# Tuning a nanobody against an HxlR-type protein

A proline, its ring closed onto its own backbone, sits just ahead of two glutamates in a loop of the target, a bacterial HTH hxlR-type domain-containing protein. That loop and the neighbouring strands and helices make up the site considered here.

Target sequence: MTTARRGDLFDPQCPTRQLLDRVGTKWTSMAIKVLADAAPEEVRFGELRRRMPGISQKMLSVTLQSLVRDGLVARRVEPTVPPAVHYRLTDLGHSLDGPLAALRTWAETHMATIEHNNLTYAQD

Starting nanobody: QLQLVESGGGLVQAGGSMRLSCAASRNSDLTLMGWHRQAPGKQRELVAKIFESGTYYADSVKGRFTISRDNTKNTVYLQMNSLKVEDTAVYYCAAQMQNWGEGWWGQGTQVTVSS

The predicted pose of the binder on its target:
Amino acid sequence: MTTARRGDLFDPQCPTRQLLDRVGTKWTSMAIKVLADAAPEEVRFGELRRRMPGISQKMLSVTLQSLVRDGLVARRVEPTVPPAVHYRLTDLGHSLDGPLAALRTWAETHMATIEHNNLTYAQD
Amino acid sequence: QLQLVESGGGLVQAGGSMRLSCAASRNSDLTLMGWHRQAPGKQRELVAKIFESGTYYADSVKGRFTISRDNTKNTVYLQMNSLKVEDTAVYYCAAQMQNWGEGWWGQGTQVTVSS
């Protein structure tokens, strides 16, 4: 067996690893789902928060800033008084929606089995 | 003004097939096109979408429905196979342009699947 290095995923400093950390959060998955469900309509910040129960305003802001910085979400300021901020998925964001939806479906389908396994593991 | 015109709906027997078409009235920079449906008493839901880098399907239609796009005709299609009674709904075409603030919907086309 060789110790051959594999592509970027197995390098601890690889950008792919950091990206997976960012997109693997529950808040990212929920935000992308809300935006994907609303497309082609844009979604205002307040509506996003209402559709993501349990998220704080600060956490939603941080999540959206991260998604905008990564080019997964686009932000538009409507010049009303006060200004209204709208969000939508970019094409790249839509390409991520499918993988995340599949993971959500898998998790929802197998949660009872995983919970059972977790409880029984404590028996040593 | 962008207009989306659906065609191809109607009555079909369970197990049958149907193809929906949606033509955009002008050749615009459309970044997303897709199909949504609204069954009686339910909220509108995404069925399928096609974008520059891929496609997406709702779990309830995977393997049965295929979305495709003909950019030369600015038209999106939904091929629906192995239809079930629960597929009965009004199907709406939707599109999004690269330019901001605008999402467009068609008027909808009825699909009725009889047992």

All structures and outcomes below were computed, and none reflects a measured affinity. Each trial changed the best design so far, called the parent, and was compared with it. The starting nanobody could not be placed on the target with confidence.

## Trial 1: S53F

Changing S53 of the binder's CDR2 to phenylalanine gave a predicted loss. Neither parent nor variant had a reliable pose, so contacts could not explain the result. S53 stayed.

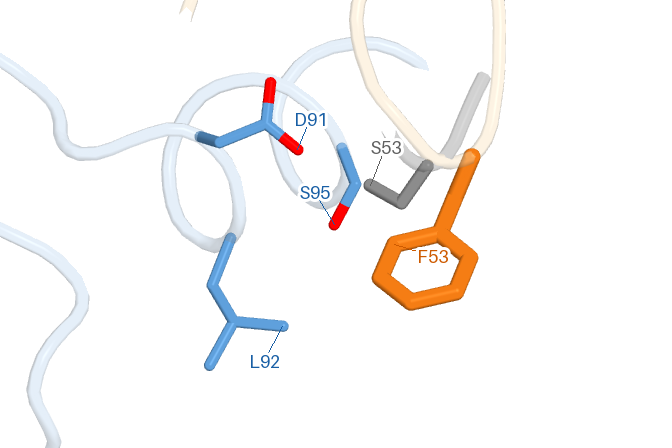
S53F near target D91, L92 and S95, with the old side chain in gray, the new one in orange and target residues in blue. Only one of the repeated predictions is pictured each time, with dashes for its possible hydrogen bonds; the description keeps to bonds found in a majority of the models.

## Trial 2: E52D/S53E

Computed binding went down with E52D/S53E. The pair shortened one acidic side chain in CDR2 and added another. With both designs still uncertainly placed, no contact could be blamed, and neither change was kept.

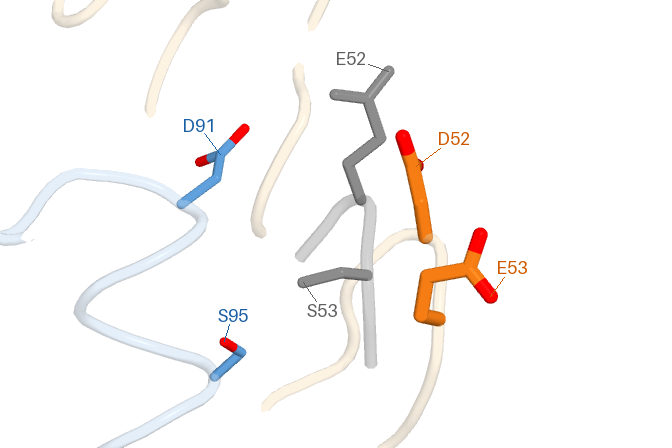
E52D/S53E with target D91 and S95.

## Trial 3: W104V

W104V, in CDR3, produced a large predicted gain and became the parent. The nanobody now took up a confident pose, although V104 itself only grazed target P40. Since valine contributed so little directly, the bulky tryptophan may have obstructed the approach or held CDR3 in an unsuitable shape.

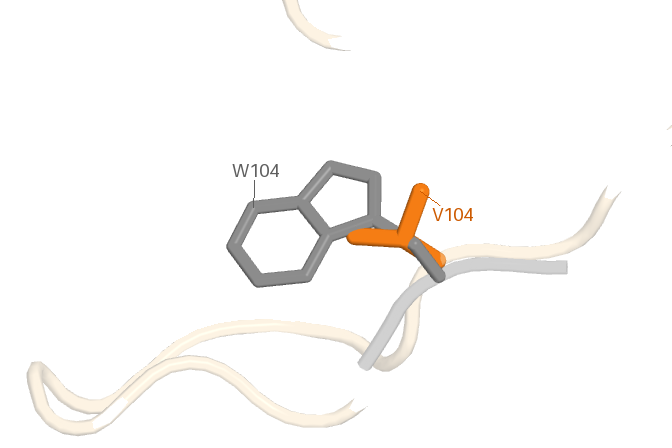
W104V, with no target residue near enough to be drawn.

## Trial 4: A95F

A95F, at the base of CDR3, was computed to be strongly unfavorable. The alanine had made only glancing contact with target P40, yet with phenylalanine the pose became unreliable. A position with little contact may still have no room for a ring.

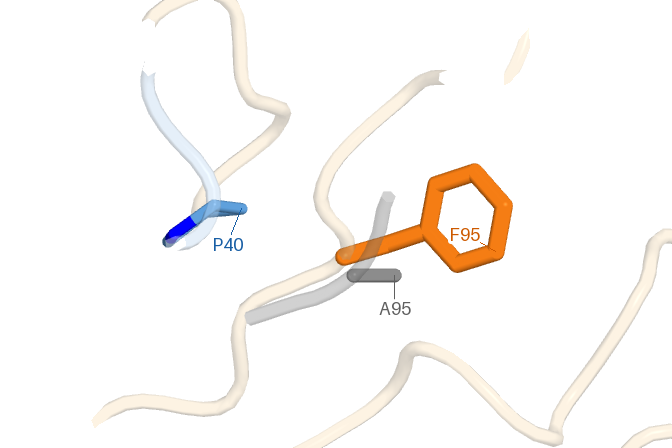
A95F laid onto the parent's pose, beside target P40.

## Trial 5: L32Y/G101R

The L32Y/G101R variant was predicted to bind more weakly. In CDR1, L32 had rested against target H94, and tyrosine extended that contact to A39 and P40. In CDR3, however, the backbone hydrogen bond from G101 to target E42 vanished, and arginine found no lasting partner.

Binder M97 and Q98 also lost their backbone bonds to target R88, and binder W100 left target Y87. The disturbance of CDR3 probably outweighed the added packing, though either change could have caused it.

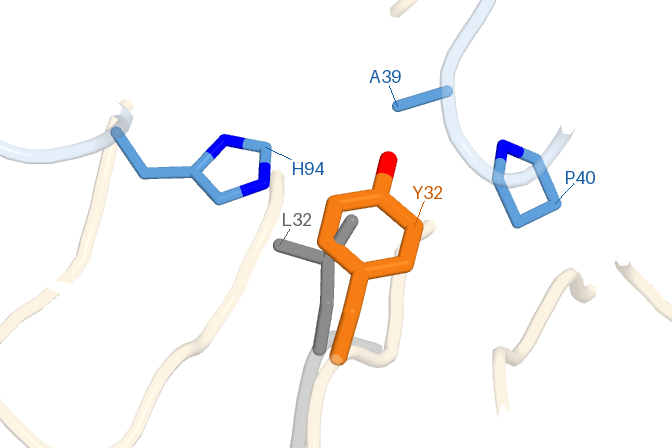
L32Y with target A39, P40 and H94.

## Trial 6: F51K

Computed binding fell sharply with F51K in CDR2. The phenylalanine had lain against D91, H94 and S95 on a target helix, whereas the lysine variant could not be confidently placed. A positive charge near an aspartate looks attractive, but it apparently could not substitute for a broad, flat ring.

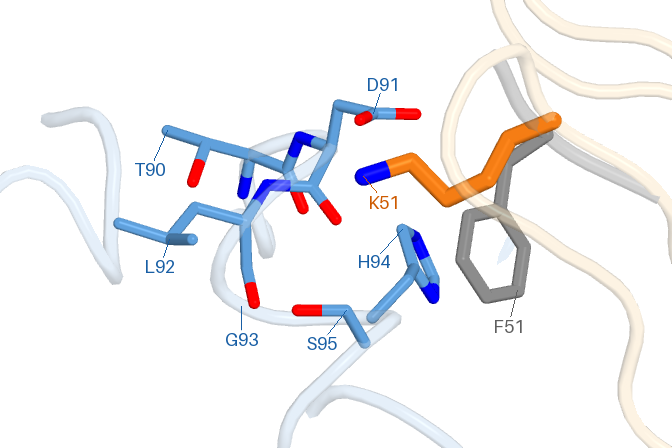
F51K laid onto the parent's pose, with target T90 through S95.

## Trial 7: Y56T/W100P

Y56T/W100P left predicted binding about the same, and the parent was retained. In CDR2, threonine gave up the contact of Y56 with target G98. In CDR3, W100 had spread across target E42, A74, R75, R76, H86, Y87 and R88, while proline made just a backbone hydrogen bond to R76.

Backbone bonds from binder M97, G101 and G103 to target R88, E42 and E41, respectively, also disappeared. The contacts do not explain why so much was lost at no apparent cost.

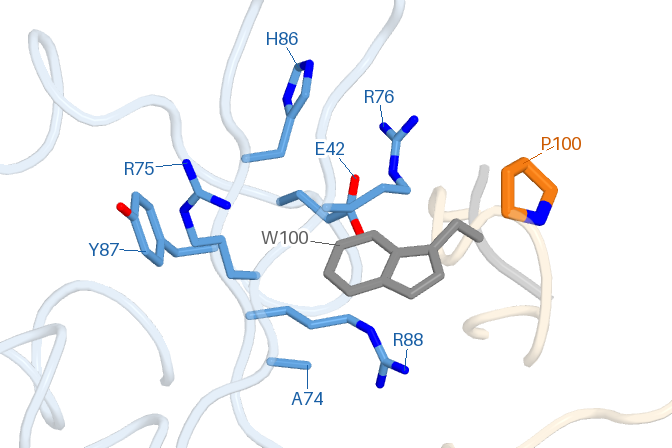
W100P with target E42, A74 to R76 and H86 to R88.

## Trial 8: W100N

W100N on its own brought a predicted loss. Like proline, asparagine traded the tryptophan's broad packing for a backbone bond to target R76, and the same CDR3 backbone bonds went missing. Lost packing cannot be the whole explanation, given trial 7. Proline's rigidity or the accompanying Y56T may have compensated there.

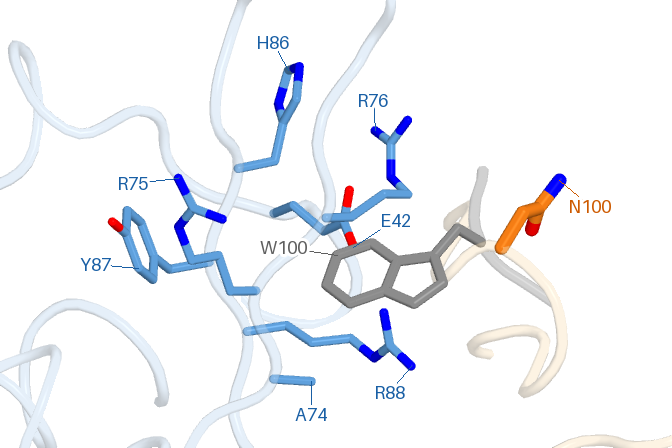
W100N against target E42 and the strand residues around R75 and Y87.

## Trial 9: Q98R/E102D

Computed binding went up with Q98R/E102D, and both CDR3 changes were carried forward. R98 kept the backbone hydrogen bond that glutamine had made to target R88. Binder E102 had only brushed target E41, and D102 sat close to that like charge.

These contacts offer no clear reason for the gain. An extra positive charge might suit a site rich in acidic residues, but neither change was tested alone.

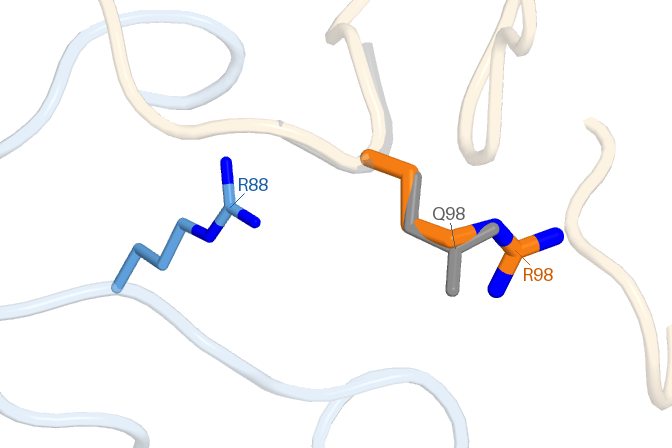
Q98R beside target R88.

## Trial 10: G101D

G101D was computed to be unfavorable. The glycine's backbone bond to target E42 gave way to a marginal contact. Binder G103 lost its bond to target E41, and binder D102 moved away from that residue.

Both this variant and the one carrying arginine here lost the E42 bond, despite their opposite charges. This suggests that the loop relied on a backbone shape that glycine adopts most easily.

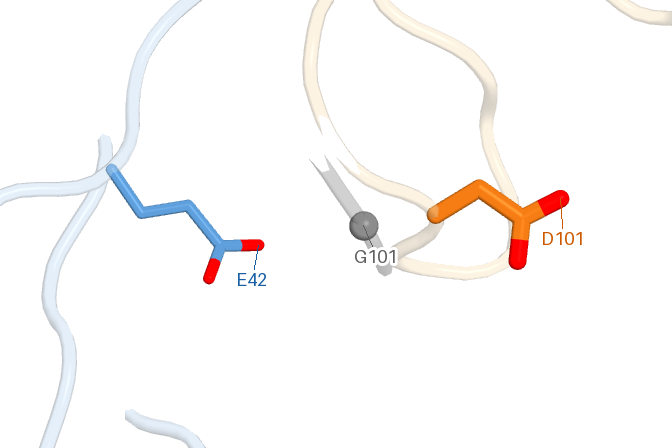
G101D beside target E42.

## Trial 11: S53Y

A large predicted loss followed S53Y. Serine had hydrogen-bonded to target D91 through both backbone and side chain. Tyrosine instead lay against target D91, L92 and S95 without those bonds. In CDR3, G103 lost its bond to target E41, and D102 approached the like charge of target E42. A short hydroxyl side chain seemingly suited D91 better than a ring, consistent with trial 1.

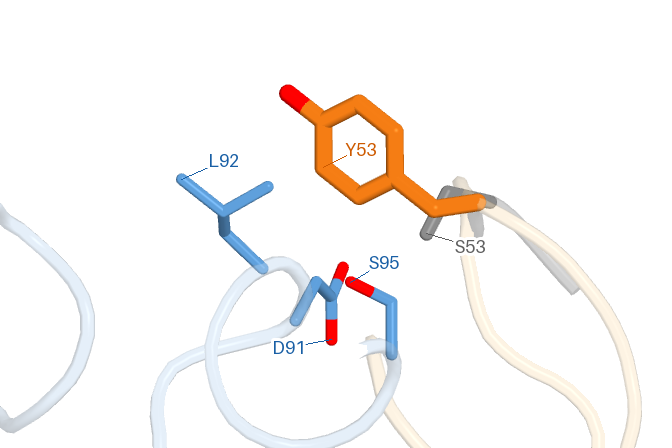
S53Y with target D91, L92 and S95.

## Trial 12: Q96W/M97D

With Q96W/M97D in CDR3, the nanobody was predicted to bind far more weakly. Q96 had hydrogen-bonded to the backbone of target P40 and nestled against P40 and R88, while the backbone of M97 bonded to R88. The variant had no dependable pose. Tryptophan's bulk, the new negative charge or both could have been responsible.

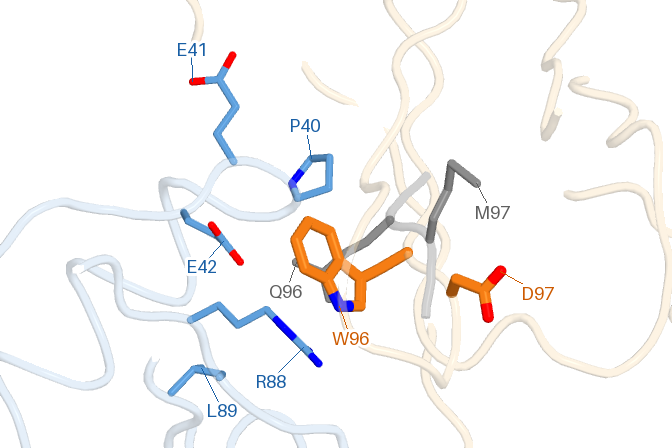
Q96W/M97D with target P40, E41, E42, R88 and L89.

## Trial 13: F51M

F51M sent computed binding steeply down. In this parent the ring contacted target H94 and S95. Methionine touched D91 and H94 but left S95, and binder D102 drew near the like charge of target E42. Taken with F51K, this suggests that the helix favored the ring's shape, and that a flexible hydrophobic chain was not enough.

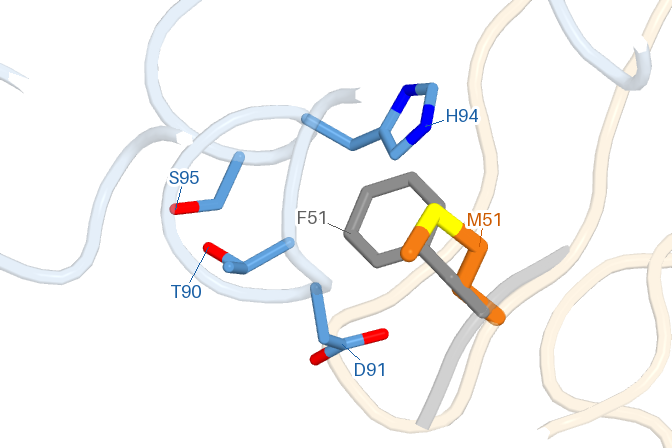
F51M with target T90, D91, H94 and S95.

## Trial 14: S53N/M97E

S53N/M97E was computed to be highly unfavorable. The parent had hydrogen bonds from S53 to target D91 and from the M97 backbone to target R88, but the variant could not be positioned reliably. Both CDR2 and CDR3 were altered, so their shares of the loss could not be separated.

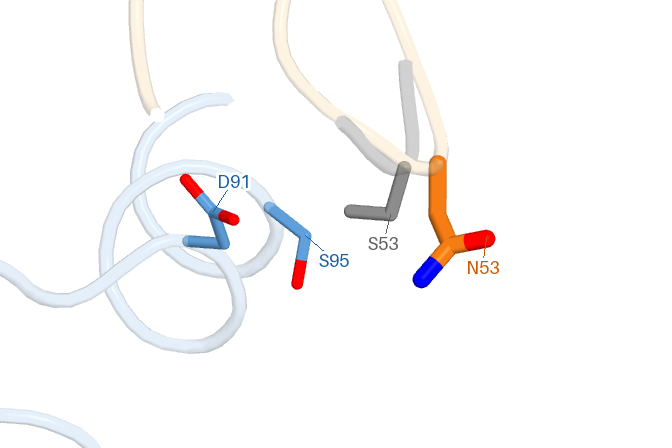
S53N near target D91 and S95.

## Trial 15: Q96Y

Q96Y resulted in a large predicted loss. As in trial 12, an aromatic residue replaced the glutamine lying against target P40 and R88, and confidence in the pose collapsed. This time the change stood alone. The slender amide probably reached the P40 backbone in a way that a ring could not.

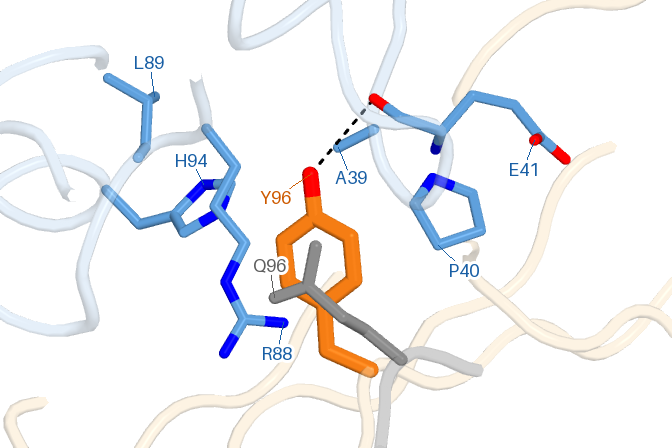
Q96Y among target A39, P40, E41, R88, L89 and H94.

## Trial 16: M97G

The M97G variant was predicted to bind more tightly and became the parent. Glycine preserved the backbone bond to target R88, which needed no side chain. Binder N99 gained a backbone bond to R88 as well, and framework D59 gained a hydrogen bond to target T105.

Binder D102 moved away from the like charge of target E41, although G103 lost its bond to that residue. Glycine's flexibility may have let CDR3 settle more closely along the target strand.

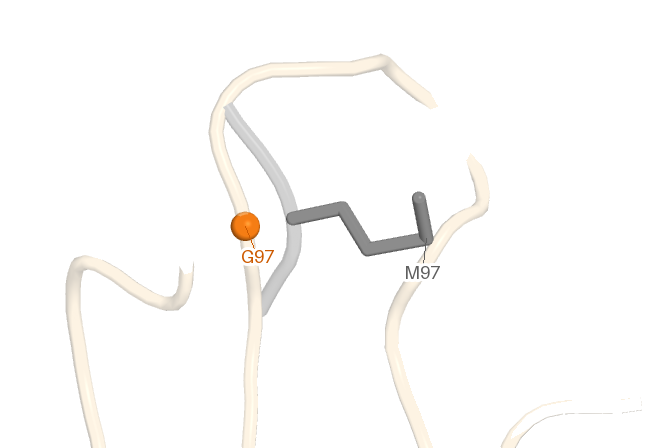
M97G, with no target residue close enough to appear.

## Trial 17: A95I

Computed binding dropped greatly with A95I. Alanine had scarcely met target P40, and the isoleucine variant had no trustworthy placement. A branched chain thus fared like the ring in trial 4, suggesting that space was limited here.

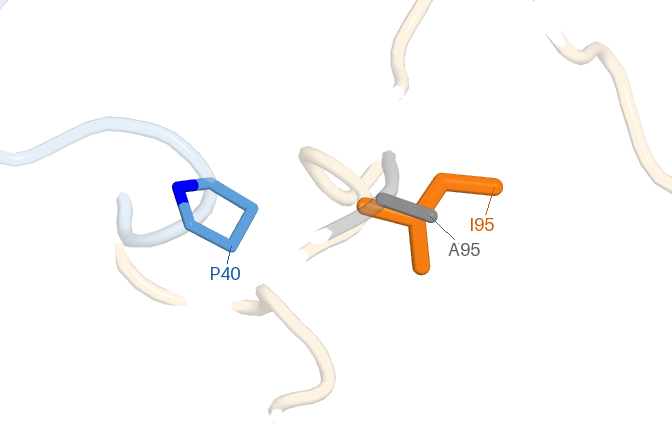
A95I laid onto the parent's pose, near target P40.

## The final design

The best design came from trial 16 and carried M97G/Q98R/E102D/W104V. It was predicted to bind far more tightly than the start, with moderate confidence in its modelled interface.

Final sequence: QLQLVESGGGLVQAGGSMRLSCAASRNSDLTLMGWHRQAPGKQRELVAKIFESGTYYADSVKGRFTISRDNTKNTVYLQMNSLKVEDTAVYYCAAQGRNWGDGVWGQGTQVTVSS

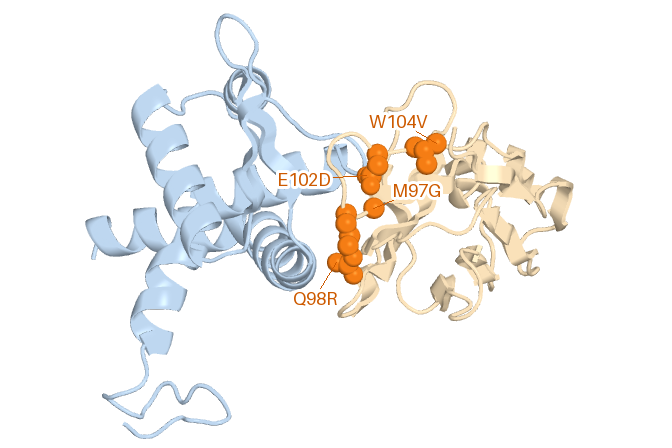
The final complex, with the target in pale blue, the binder in pale orange and side chains that differ from the start as orange spheres.

## What this target wants from a binder

Along the target's strands and loop, the predictions favored a CDR3 that bonded through its backbone: binder G97, R98 and N99 to target R88, and binder G101 to target E42. Glycine was preferred at binder positions 97 and 101, and glutamine at 96, against target P40. Binder R98 and D102 were favored as a pair, with D102 finally forming a salt bridge to target R88 despite lying near E42. Binder W100 covered the strands broadly, although proline was tolerated alongside Y56T.

On the target helix, the predictions favored an aromatic ring at binder position 51, against H94 and S95, and a small hydrogen-bonding serine at 53, facing D91. Binder K49 formed a salt bridge with target D97, and binder W105 contacted target P40 and E41, but neither was varied.

The predictions argued against bulk at binder position 95, rings at 53 and 96, flexible chains at 51, charged replacements for G101 and tryptophan at 104. Acidic residues at 97 appeared only in unfavorable pairs, so their individual effect remained uncertain.